# Mutating a nanobody against a nuclear transport factor 2 family protein

The target is a nuclear transport factor 2 family protein from Streptomyces inhibens.

Target sequence: MAVDIDQFVDRYIAVWNEPDPVARRRRIAEVWAADAVELTPEARYQGLEALEERVTSAHNQLVRDGGHLFRSAGDATAHHGAVSFTTHMIPAAGGAIAWTGRTFATLDEDRRIRYEYQFTVDLTKAPA

Starting nanobody, numbered sequentially along the chain: QVQLVESGGGLVQAGGSLRLSCAASRRAFGPLNMAWFRQAPGKEREFVAKIDFSGSSTTYGDSVKGRFTISRDNAEYLVYLQMDSLKPEDTAVYYCAADSVLDIRRPGEEYNYWGQGTQVTVSS

Folding the sequences together gives this model.
Amino acid sequence: MAVDIDQFVDRYIAVWNEPDPVARRRRIAEVWAADAVELTPEARYQGLEALEERVTSAHNQLVRDGGHLFRSAGDATAHHGAVSFTTHMIPAAGGAIAWTGRTFATLDEDRRIRYEYQFTVDLTKAPA
Amino acid sequence: QVQLVESGGGLVQAGGSLRLSCAASRRAFGPLNMAWFRQAPGKEREFVAKIDFSGSSTTYGDSVKGRFTISRDNAEYLVYLQMDSLKPEDTAVYYCAADSVLDIRRPGEEYNYWGQGTQVTVSS
């Protein structure tokens, strides 16, 4: 199931960084189940059309126009069909991390996301 | 929940200057695009200025262009509106607003988060 969890996270990250809209749609269908639900603090996205709209809006504002890239923190873990990992957003030209997100997701039998919770990590408040 | 708190309003004579500040709560924030709006009594809310998360894209309403400057300090989660050459028609309650870059704006909503507003009064 989770033998190559780092490869899964790489495919997830690649979605957000993908500049070609046709390839982006294809990558989304490879990562999320057709009936997937993603939950953020502010919203709920159900199905591949909603996910494509969310990914596209974030990519256009943060990556294409905002000069950032998403990268794995290299901390992925998995068990019982669930995965947990951290994503950093960094300036493409280099510099300090601009945003950090933590993801918890459950996978279906085809290793696609069925449910995903995405959290924003406030690094200025991290405990020791 | 994002909380936005404006400060820096007050009474100023025509031709004077004020700087408004908007502080965003740091807890659970993603990248935010920020904006200022204003509303005078009996009038509709008017767009004043906006600044994207990176700080490199700014847009101004026609009535304030050349006189107002929006800026941000992401390290402190602050957004500023420098208001120069103030006129009596700039008198209004000024609102800070924010939109989460990672989330799609809900139908019918311009911005996800709004502050309580700060009064600016420009006397002639």

All structures and outcomes here are a structural model's predictions, plausible but untested by experiment.

## N33W

What does N33W do to target engagement?

It probably weakens it greatly. In CDR1, the binder's N33 hydrogen-bonds to target Q61. Tryptophan replaces that small amide with a bulky ring that may not fit, and no reliable binding pose emerges. The starting nanobody remains the current lead.

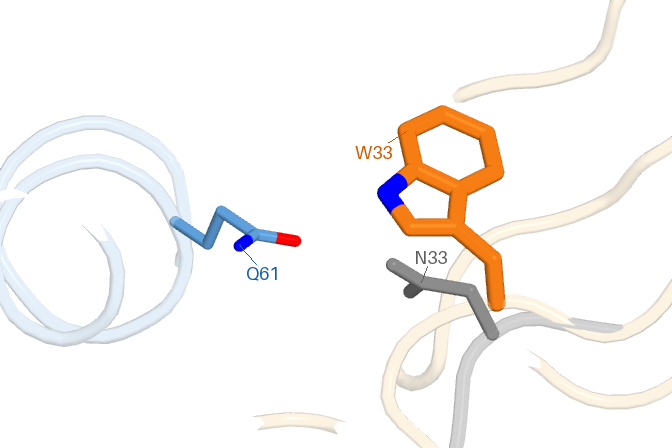
N33W laid onto the earlier pose near target Q61, with the old side chain gray, the new one orange and the target blue. In every panel, a dashed line is a polar contact in that particular model; a bond that most other predictions lack is treated as absent in the text.

## V101W+L102I+R106Y

Gain, loss or no change from V101W+L102I+R106Y?

A large predicted loss. In the current lead's CDR3, V101 rests against target Q61 and L62, L102 against target L62 and W99, and R106 forms a salt bridge with target E42. The design reshapes that packing, removes the charge and cannot be placed confidently. No single mutation can be blamed.

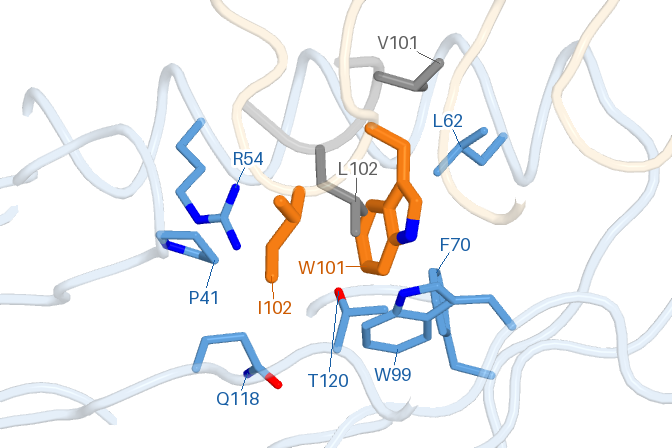
V101W+L102I among target residues including R54, L62 and W99.

## A28S+P31W+V101F

Does binding get better or worse with A28S+P31W+V101F?

Much worse, most likely. Binder A28 only grazes the target, but P31 in CDR1 and V101 both lean on target L62. Aromatic rings may overcrowd that patch, though the new pose is too uncertain to tell.

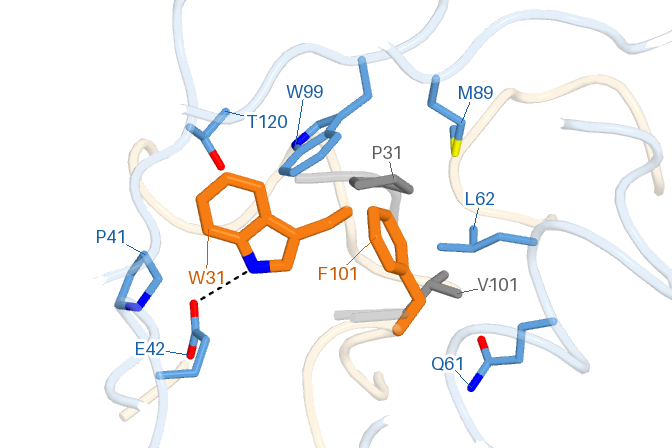
P31W+V101F with target Q61, L62 and W99.

## R26H+G30Y

How does target engagement respond to R26H+G30Y?

It probably weakens. In CDR1, H26 loses the arginine's faint contact with target D122 and T124. Binder Y30 presses on target T120, which glycine only brushed, and binder F53 reaches target L62. This added packing leaves the decline unexplained.

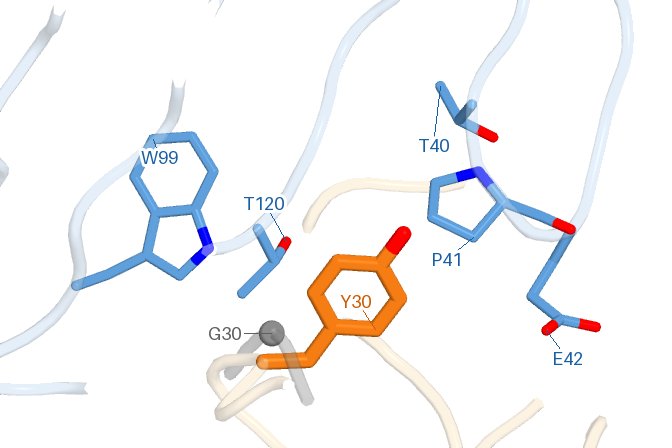
G30Y near target W99 and T120.

## F29R+Y113R

Is F29R+Y113R a gain, a loss or neither?

Probably neither, so the current lead stays. Binder position 29 remains marginal, while in CDR3, R113 trades tyrosine's hydrogen bond to target E42 for a salt bridge. Any benefit may be offset as binder L102 loses its packing against target L62.

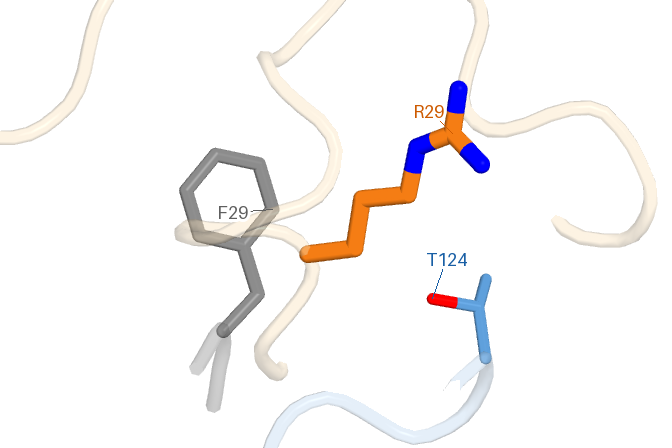
F29R near target T124, with the old binder laid onto the new pose.

## L102G+Y113R

Is binding stronger or weaker with L102G+Y113R?

Far weaker, most likely, with no dependable pose. Y113R is tolerated alongside F29R, so suspicion falls on L102G. Glycine removes the hydrophobic side chain lying against target L62 and W99, and its flexibility may loosen the backbone hydrogen bond to target R54.

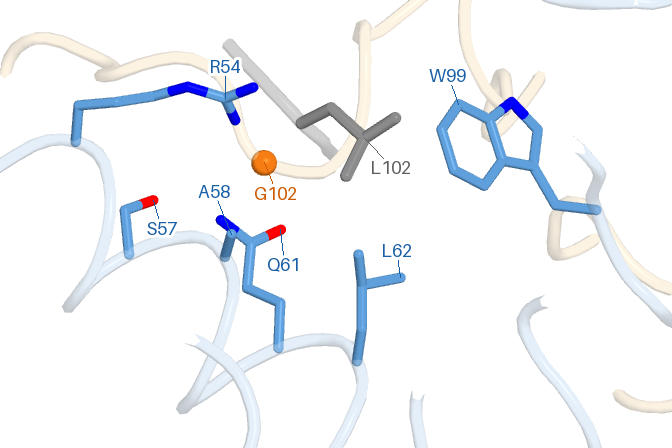
L102G with target R54, L62 and W99.

## P31E+I104N+R106H

What consequence does P31E+I104N+R106H have for engagement?

Probably weaker engagement, and an uncertain pose. Binder P31 lies against target L62 and W99, and I104 in CDR3 against target Y45, E53 and R54. Polar replacements may suit these packing roles poorly, and a mostly neutral histidine is unlikely to keep the salt bridge to target E42.

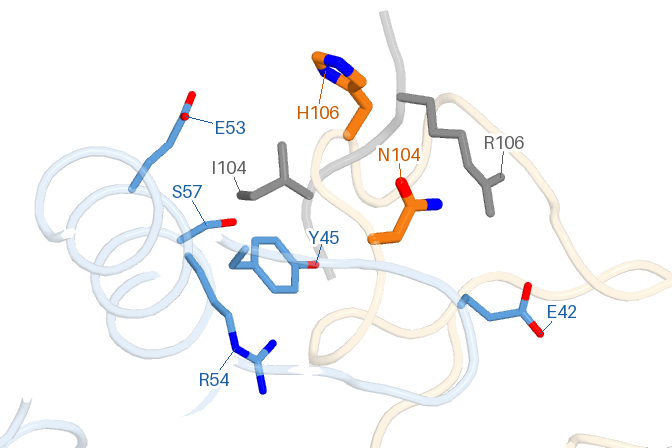
I104N+R106H with target E42, Y45, E53 and R54.

## F53V

Gain, loss or no change from F53V?

A predicted loss. In CDR2, the binder's F53 lies against target H68 and A98, whereas valine meets target L62 instead. Both side chains are hydrophobic, so the ring's size and reach seem to matter.

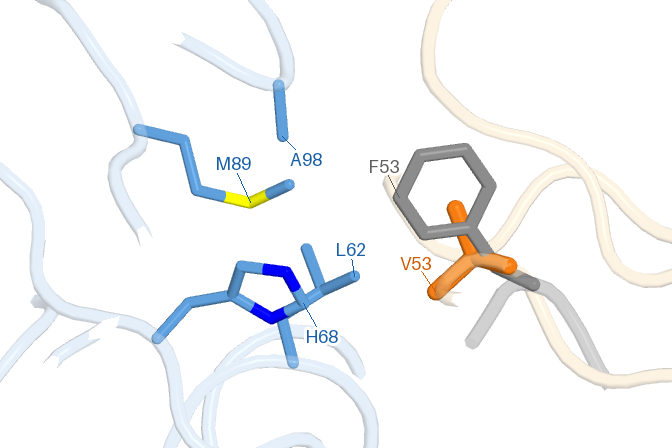
F53V with target L62, H68, M89 and A98.

## A28L

Can you tell whether binding to the target improves or worsens with A28L?

Most likely neither, and the mutation is not kept. In CDR1, alanine skims target T120 and D122, and leucine skims target P41 and T120. Binder Y77 picks up target T124, but the leucine itself apparently buries too little to help.

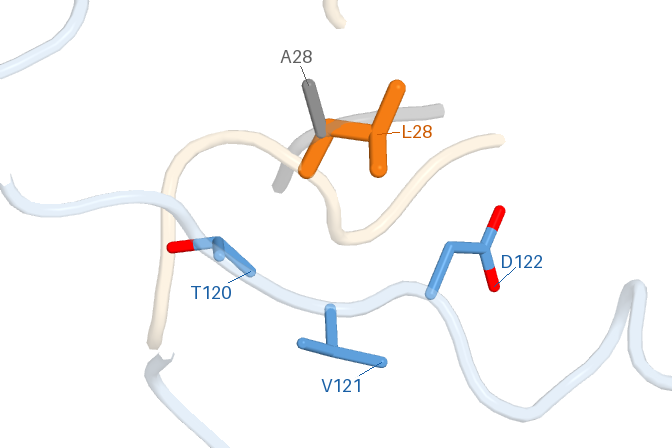
A28L near target T120, V121 and D122.

## I104V+R105P+N112Y

What happens to target engagement with I104V+R105P+N112Y?

It probably strengthens, and this design becomes the current lead. In CDR3, V104 preserves isoleucine's packing and backbone hydrogen bond to target Y45. Binder positions 105 and 112 previously had no stable contact. Now P105 brushes target S57 and Q61, and Y112 rests on target E42.

The new ring contact or a loop stiffened by proline could explain the gain, which comes despite binder D103 nearing the like charge of target E42.

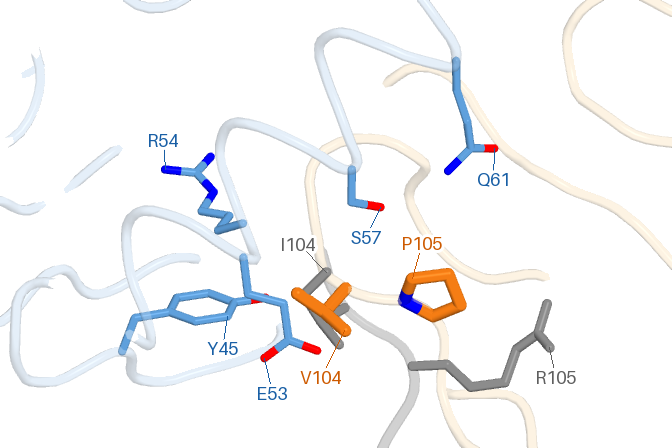
I104V+R105P with target Y45, R54, S57 and Q61.

## P31V+E109D

Does P31V+E109D bring a gain, a loss or no change?

A predicted gain, and both mutations join the current lead. Binder V31 keeps proline's contacts with target L62 and W99 and adds M89, perhaps covering this hydrophobic patch better. Position 109 in CDR3 has no lasting contact before or after, though an indirect effect is possible.

The pose also shifts. Binder V2 and S25 reach target T120 and D122, respectively, while binder N33 and Y113 lose their hydrogen bonds to the target.

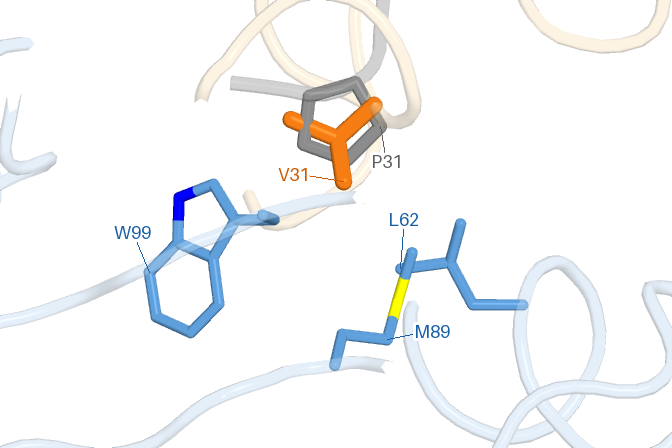
P31V with target L62, M89 and W99.

## L102Y+V104Y

Does binding improve or worsen with L102Y+V104Y?

It most likely worsens sharply, leaving no trustworthy pose. The current lead's L102 nestles against target L62, F70 and W99. Tyrosines may be too large to fit while the backbone at 102 and 104 stays hydrogen-bonded to target R54 and Y45.

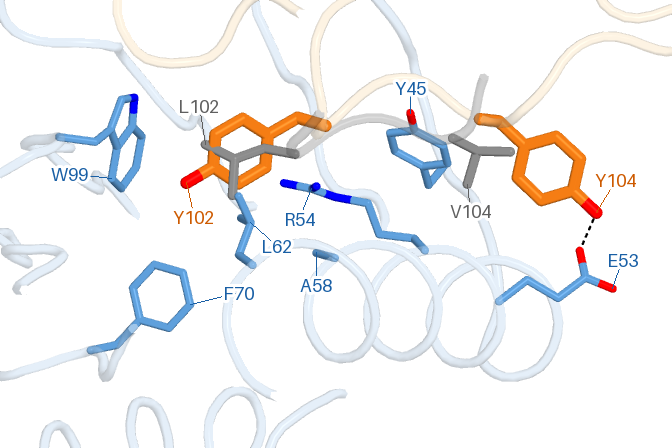
L102Y+V104Y with target Y45, R54, L62, F70 and W99.

## R26N+V104I+R106Y

How does R26N+V104I+R106Y affect engagement?

It probably becomes far weaker, with the pose unresolved. Binder R26 is peripheral, and isoleucine already serves at 104 in the starting nanobody. That makes the loss of R106's salt bridge to target E42 the likeliest cause, although no design isolates it.

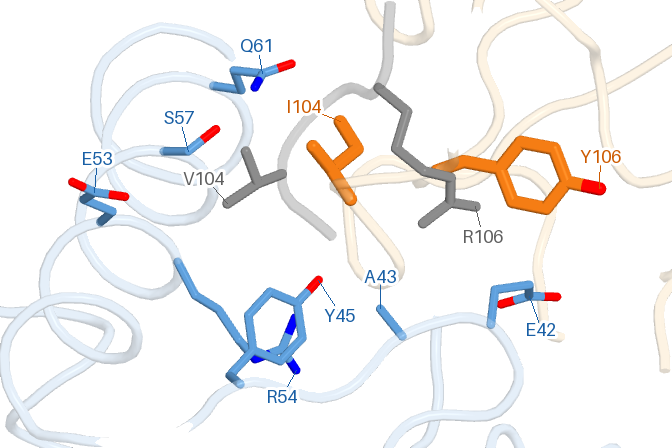
V104I+R106Y with target E42, Y45 and R54.

## G30L

Gain, loss or no change from G30L?

A predicted gain, which makes this the current lead. Binder G30's backbone hydrogen bond with target A98 gives way to leucine packing on the same residue. Binder R27 now lies along target T120 and V121 and hydrogen-bonds to the T120 backbone, while binder V2 and S25 let go. Leucine appears to help by both adding nonpolar contact and reseating CDR1.

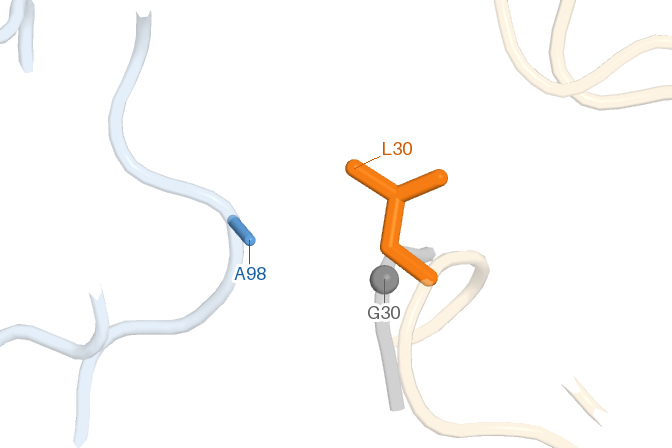
G30L beside target A98.

## R26Y+D103K+Y112A

Is binding better or worse with R26Y+D103K+Y112A?

Much worse, most likely. In CDR3, K103 still touches target E42 but loses aspartate's hydrogen bonds to target T40 and Y45. Binder A112 gives up tyrosine's packing on target P41 and E42 and its hydrogen bond to the P41 backbone. Binder position 26 stays marginal, but R27 loses a salt bridge to target D122. These losses seem to outweigh any relief of charge repulsion.

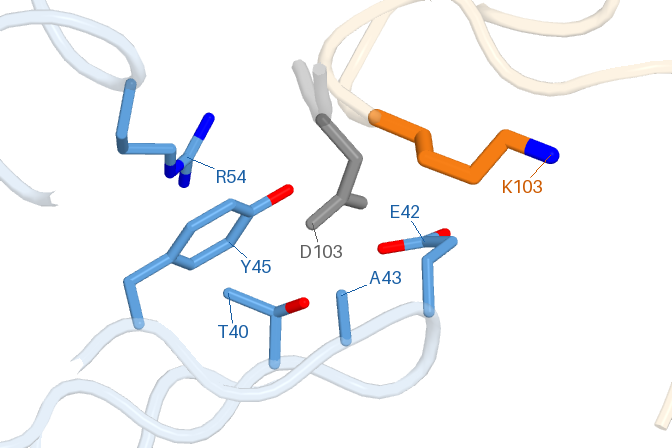
D103K with target T40, E42 and Y45.

## R26V+V101S+Y113N

What follows for engagement from R26V+V101S+Y113N?

Probably a steep decline, with no convincing pose. Binder R26 hardly reaches the target, but V101 covers target Q61 and L62, and Y113 lies against target E42. Small polar replacements plausibly forfeit that packing.

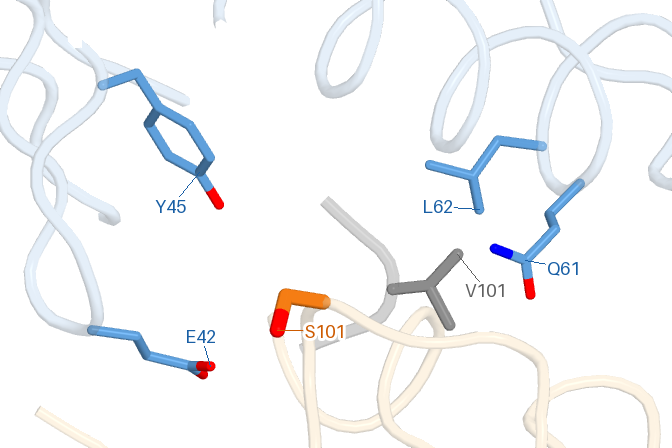
V101S laid onto the earlier pose near target Q61 and L62.

## D99R+L102N

Is D99R+L102N a gain, a loss or neither?

A large predicted loss, and the nanobody cannot be placed reliably. In CDR3, D99 sits near the like charge of target E42, so arginine might look helpful. However, L102N puts a polar amide where leucine meets target L62, F70 and W99. That may dominate, leaving the effect of D99R alone unknown.

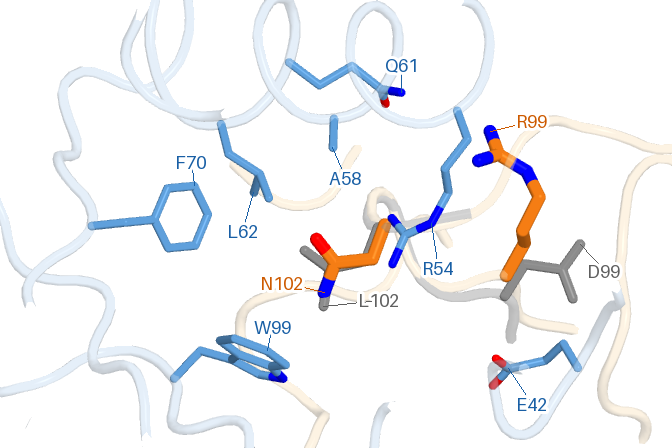
D99R+L102N with target E42, L62, F70 and W99.

## G30L+P31V+I104V+R105P+E109D+N112Y

Which design comes out best overall?

The one carrying these six mutations, which is predicted to bind far better than the start and has a confidently modelled interface.

Final sequence: QVQLVESGGGLVQAGGSLRLSCAASRRAFLVLNMAWFRQAPGKEREFVAKIDFSGSSTTYGDSVKGRFTISRDNAEYLVYLQMDSLKPEDTAVYYCAADSVLDVPRPGDEYYYWGQGTQVTVSS

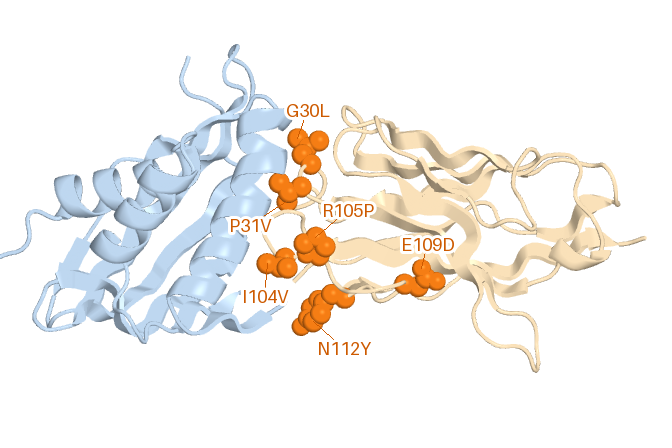
The whole final complex, with the target pale blue, the binder pale orange and the mutated side chains as orange spheres.

What does this target want from a binder?

The predictions favor a CDR3 with aliphatic side chains at V101, L102 and V104, with leucine facing target L62, F70 and W99, and backbone hydrogen bonds to target R54 and Y45. Beside this core, they favor keeping D103 for hydrogen bonds to target T40 and Y45, and R106, Y112 and Y113 around target E42. In the other loops, they favor hydrophobic L30 and V31 against target A98, M89 and W99, R27 paired with target D122, and a ring at binder position 53.

They disfavor tryptophan at binder position 33, aromatic or polar replacements at 31, 101, 102 and 104, glycine at 102, and giving up D103 or R106. Most of these warnings come from combined mutations, so they are less certain for any single position.